# Reading mutations in a minibinder against a dienelactone hydrolase domain

The target is a dienelactone hydrolase domain-containing protein from Gammaproteobacteria.

Target sequence: MQHLVIVSDIFGLCAGFNRLAQDLAATAAVQMQLIDPYQGAAQHFADEQQAYAAYSAQCGHDIYAGQVLQALQTVLQPFELAIGFSAGASALWRALADIETSTVKQAVLFYPGQIHRHLFVTPQVPTQIIFGASEPHFALADICAQLQQKPGVGAVATPFAHGFMNPASQAFNATGYYHHSAELQQLLR

Starting binder sequence: LEGLTLAELKALAKRYERAGDYEEFQRVMQRIYELLIAQGETELAEYYAEMAKLNRAANEQPDDSY

All structures and outcomes here are computed rather than measured, with each effect drawn from a comparison of predicted interfaces.

## 1. D64R

The starting binder is our first reference. What happens when D64, in its tail loop, becomes arginine?

Prediction: The mutation is tolerated, with about the same result as the reference, and is not kept. D64 rests against target Y52 and hydrogen-bonds to target H137, whereas arginine only grazes them. These aspartate contacts appear dispensable.

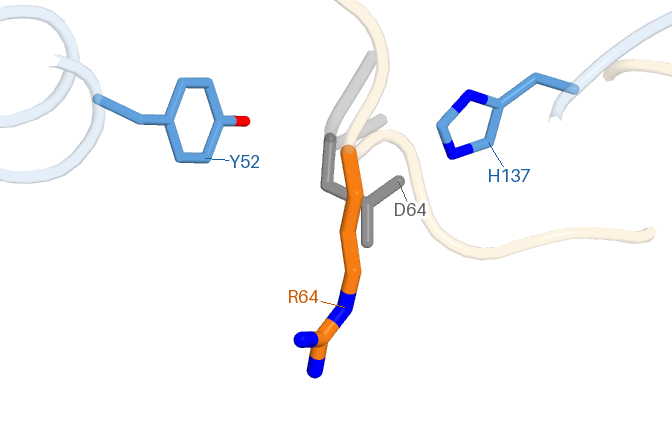
D64R beside target Y52 and H137, with the old side chain gray, the new one orange and target residues blue. Dashes in these pictures mark polar contacts in a single prediction; the text follows the consensus of the predictions, so the two can differ.

## 2. L54Y

How does tyrosine fare in place of L54, on the binder's third helix?

Prediction: The modelled interface deteriorates, so leucine stays. L54 lies against target L119, D142 and Q146. Tyrosine keeps these partners, reaches target I143 and hydrogen-bonds to D142, but binder E17 loses its hydrogen bonds to the backbone of target L119 and F120. The larger ring may nudge the binder out of position.

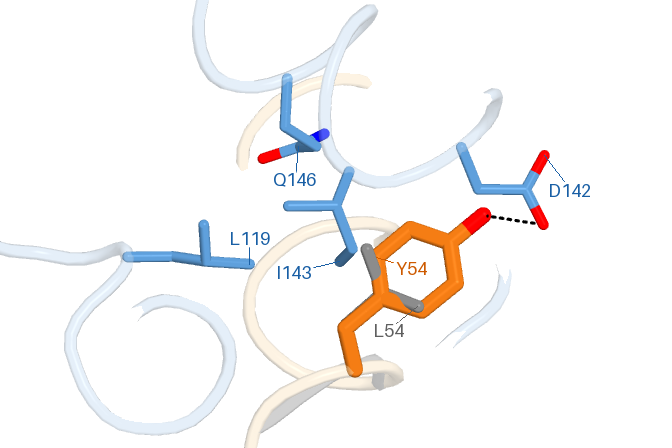
L54Y among target L119, D142, I143 and Q146.

## 3. Y47S

What if Y47, earlier on that helix, becomes serine?

Prediction: This design scores below the reference. The tyrosine packs against target Q146 and Q149. Serine keeps the backbone hydrogen bond to Q146 and adds a bond to Q149, but the packing disappears, as does binder L54's contact with Q146. The new bond seems a poor trade for the ring's surface.

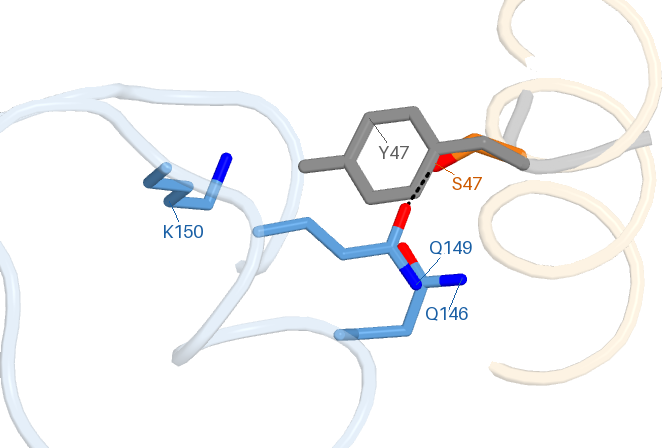
Y47S with target Q146, Q149 and K150.

## 4. Y47R

And what does arginine do at binder position 47?

Prediction: It is disfavored by the calculation, and Y47 remains. Arginine hydrogen-bonds to target Q149 but gives up the packing and the backbone bond to target Q146. With both a short and a long polar replacement falling behind, the flat ring looks like the useful feature.

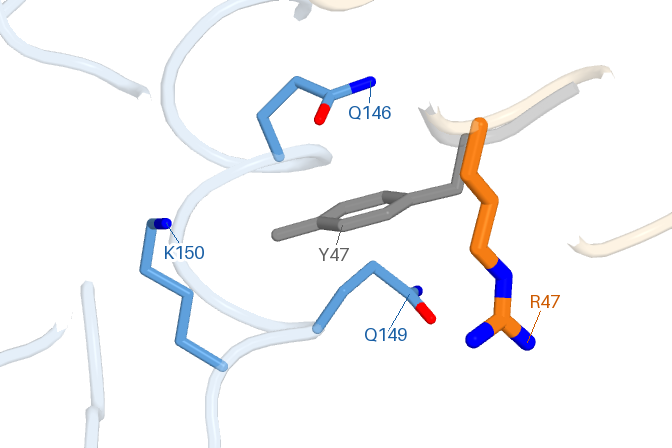
Y47R with target Q146, Q149 and K150.

## 5. E17R

What follows from reversing the charge of E17, on the binder's first helix, with arginine?

Prediction: The mutation is predicted to impair binding severely and is dropped. E17 sits against target H118 and F120 and hydrogen-bonds to the backbone of L119 and F120. With arginine, the binder cannot be placed reliably, so there are no new contacts to interpret. One plausible cause is that a carboxylate can accept hydrogen bonds from backbone NH groups, which arginine's side chain cannot.

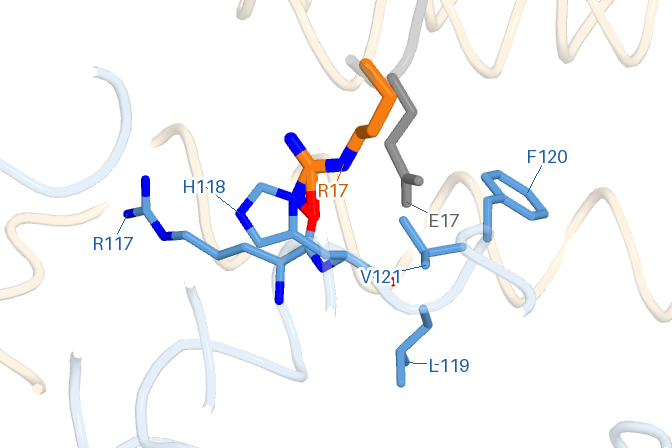
E17R with target R117, H118, L119, F120 and V121.

## 6. L54R

Binder L54 lies near both target L119 and the acidic D142. How does arginine fare there?

Prediction: The design scores far below the reference. Arginine forms a salt bridge with D142 but no longer packs against target Q146. Although hydrogen bonds appear elsewhere, binder K10 loses contact with target F120, and binder E17 loses its bond to the L119 backbone. The charge pair apparently cannot offset this wider disturbance.

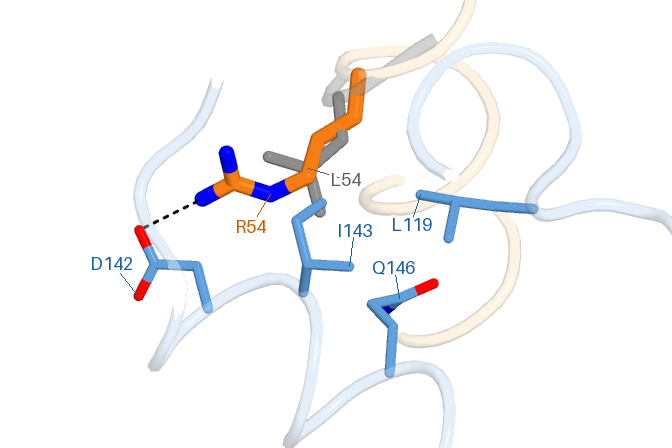
L54R among target L119, D142, I143 and Q146.

## 7. S65L

What is the effect of leucine in place of S65, in the binder's tail?

Prediction: The modelled interface deteriorates, and serine is retained. Through its backbone and side chain, S65 hydrogen-bonds to target H61, G113 and Q114, while touching H137. Leucine instead leans on target Y52, and binder E17 and N59 lose hydrogen bonds, though a few contacts form elsewhere. This polar niche probably needs a small residue that can hydrogen-bond.

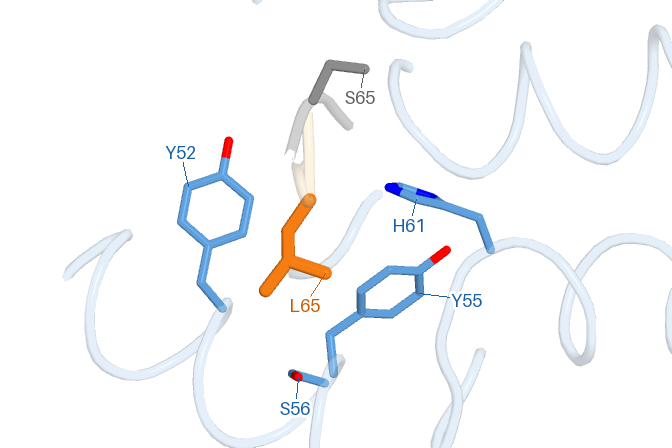
S65L, with the old binder overlaid on the new pose, near target Y52, Y55, S56 and H61.

## 8. Q61S

What happens when the binder's loop residue Q61 is shortened to serine?

Prediction: The design scores about level with the reference, which stays unchanged. Glutamine only brushes target H116, R117 and H137, and serine only brushes R117, so there seems little to gain or lose here.

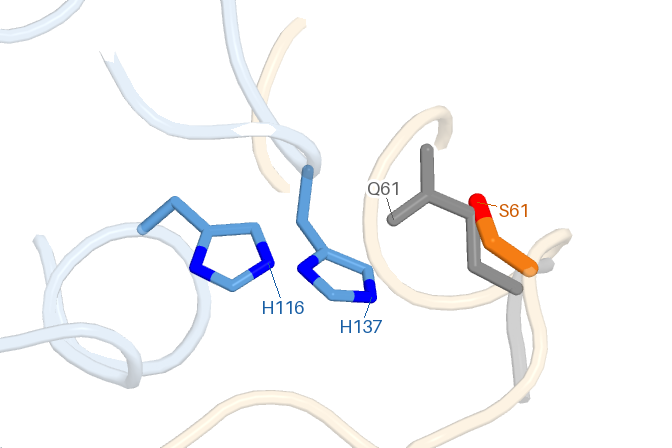
Q61S near target H116 and H137.

## 9. L54Q

How does glutamine, polar but uncharged, do at binder position 54?

Prediction: The calculation disfavors it, so it is set aside. Glutamine touches target L119 and I143 but loses leucine's packing against D142 and Q146. Binder E50 gains contact with Q146 while approaching the like-charged D142, and binder A58 leaves target H116. A polar amide may be ill suited to the greasy surface of L119 and I143.

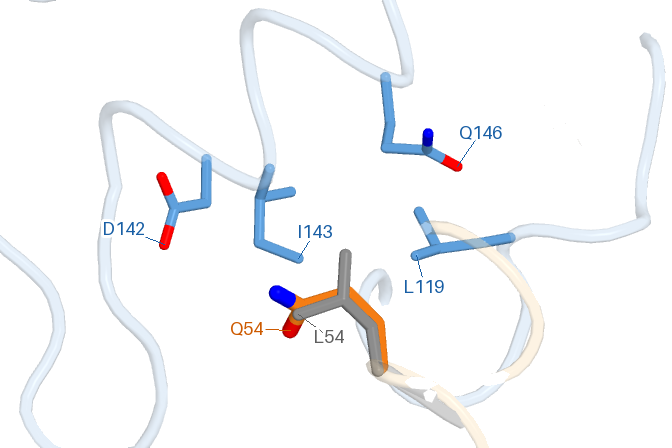
L54Q among target L119, D142, I143 and Q146.

## 10. M29R

What if M29, on the binder's second helix, becomes arginine?

Prediction: The mutation is predicted to be highly damaging, and methionine stays. Both side chains touch target F120, but with arginine, binder K14 loses its contact with that ring, and binder E17 loses its hold on target H118 and the L119 backbone. Binder A13, F25, Y48 and M51 also surround F120, so the likely cost is burying a charge in a hydrophobic pocket.

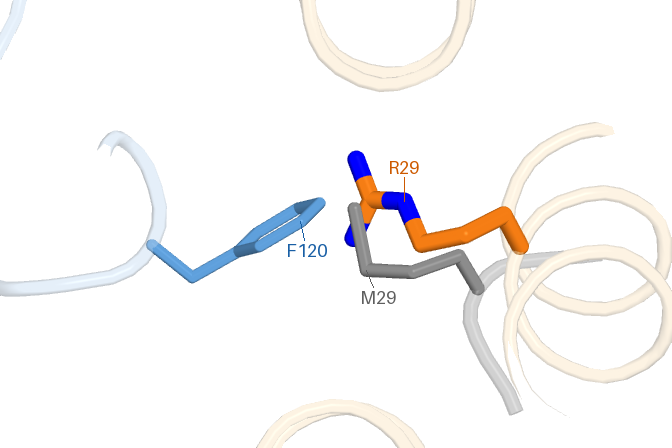
M29R beside target F120.

## 11. E17S

Back at binder position 17, what does a small, neutral serine do?

Prediction: The design scores below the reference, so E17 remains. Serine makes no lasting contact with the target, giving up the glutamate's interactions with H118, L119 and F120. Binder D63 also loses its backbone bond to target Y52. Serine can accept hydrogen bonds but is presumably too short to reach this loop.

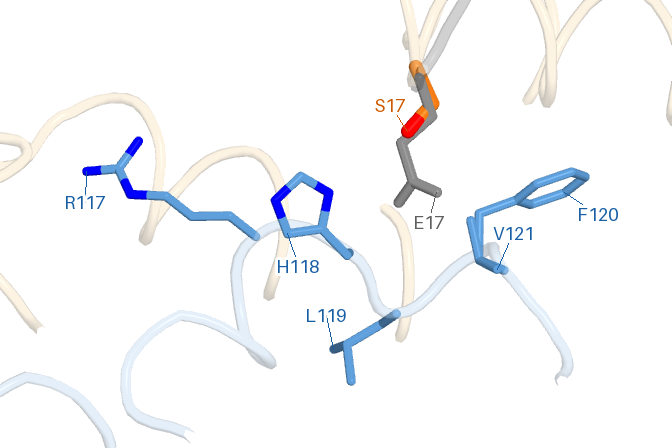
E17S with target R117, H118, L119, F120 and V121.

## 12. L54I

What comes of exchanging binder L54 for its isomer, isoleucine?

Prediction: The modelled interface improves, and this design becomes the reference. Isoleucine keeps the contacts with target L119, D142 and Q146 and adds I143, although binder E50 comes near the like charge of D142. Reaching I143 cannot be the whole explanation, since tyrosine and glutamine do so too. The advantage may lie in doing it with a compact, nonpolar side chain that costs no other contacts.

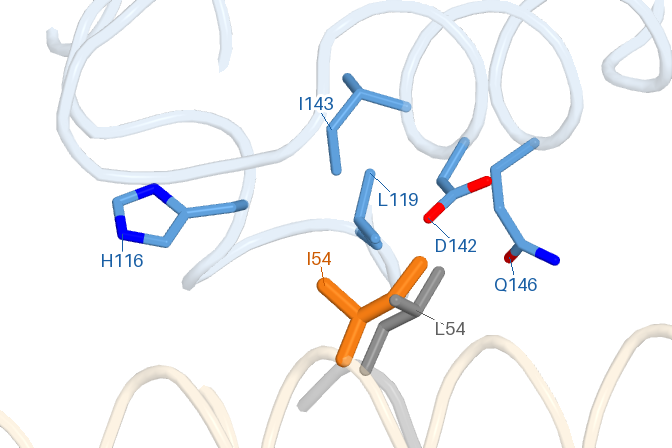
L54I among target H116, L119, D142, I143 and Q146.

## 13. Q61S

With I54 now in the binder, how does the loop mutation Q61S fare?

Prediction: This time it is predicted to impair binding, and Q61 stays. Neither side chain does more than skim the target, but with serine, binder I54 loses its packing against target D142 and Q146. That loss may explain the result, and it suggests that a mutation's effect depends on the sequence around it.

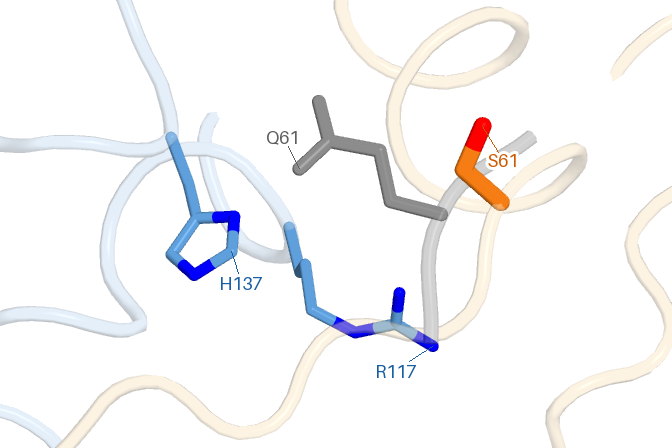
Q61S near target R117 and H137.

## 14. N59Y

What happens when N59, at the end of the binder's third helix, becomes tyrosine?

Prediction: The calculation favors the mutation, which joins L54I in the reference. Asparagine hydrogen-bonds to target R117, whereas tyrosine packs against it. Binder E17 gains contact with R117 as binder A58 loses its packing there, and binder Y47 adds a bond to the backbone of target Q146. Aromatic rings often pair well with arginine's flat, charged group, which may account for the gain.

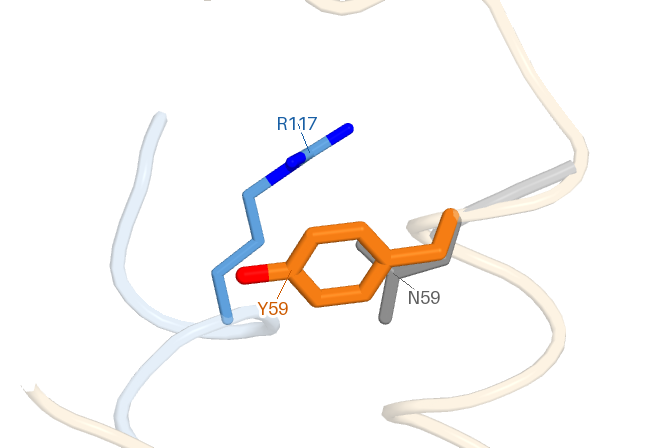
N59Y beside target R117.

## 15. R18D

R18, on the binder's first helix, is positively charged. What does aspartate do in its place?

Prediction: The mutation is predicted to be advantageous and is carried forward with L54I and N59Y. R18 forms a salt bridge with target D98. Aspartate switches partners, making a salt bridge and a backbone hydrogen bond with target R94. This pairing seems to outweigh the contacts that other binder residues lose with target V121 and H116, perhaps because binder K14 still engages D98.

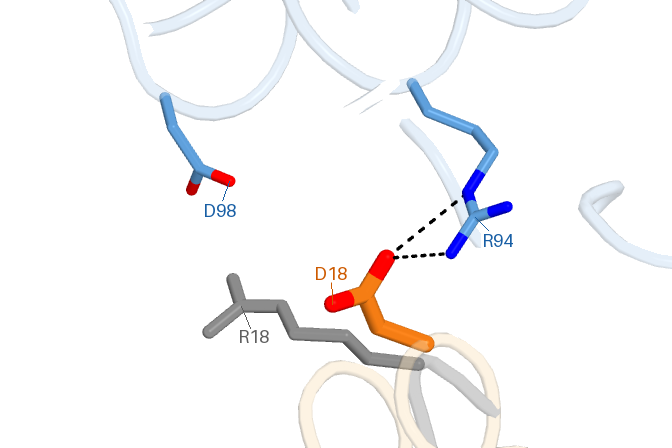
R18D with target R94 and D98.

## 16. Y59F

What is the effect of removing the hydroxyl from binder Y59, leaving phenylalanine?

Prediction: The design scores below the reference, so tyrosine stays. Both rings lie against target R117, and binder K14 even regains contact with target V121. The hydroxyl appears to matter, but the contacts do not reveal why.

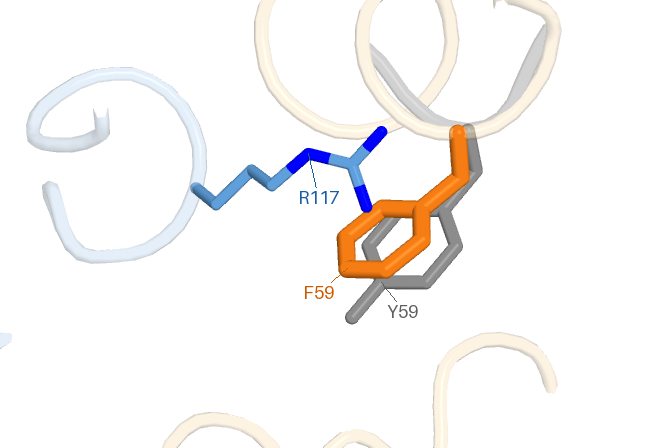
Y59F beside target R117.

## What this target wants from a binder

The best design carries R18D, L54I and N59Y. It scores far above the starting binder, and its interface is predicted with confidence.

Final binder sequence: LEGLTLAELKALAKRYEDAGDYEEFQRVMQRIYELLIAQGETELAEYYAEMAKINRAAYEQPDDSY

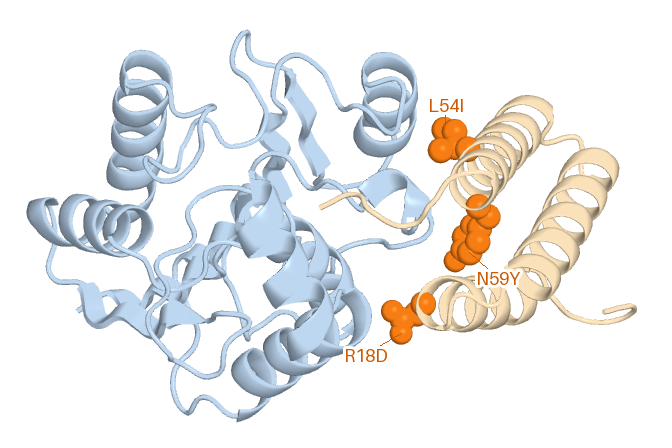
The final complex, with the target pale blue, the binder pale orange and the side chains that differ from the start as orange spheres.

The predictions favor a hydrophobic pocket around target F120, lined by binder A13, F25, M29, Y48 and M51, with glutamate at 17 holding the neighboring target backbone. On the third helix, they favor tyrosine at 47 against target Q146 and Q149, isoleucine at 54 against L119 and I143, and tyrosine at 59 against R117.

On the first helix, the preferred charges pair binder K14 with target D98 and binder D18 with target R94. In the tail, serine at 65 maintains a network of hydrogen bonds, while position 64 tolerates arginine. Binder D63 and Y66 also make extensive contacts, though no mutation tests them.

The predictions argue most strongly against arginine at binder positions 17, 29 and 54. They also disfavor shortening E17, bulky or polar residues at 54, leucine at 65, and loss of the ring at 47 or the hydroxyl at 59. Once I54 is present, glutamine is preferred to serine at 61. A new salt bridge or hydrogen bond is best judged together with what it displaces across the rest of the modelled interface.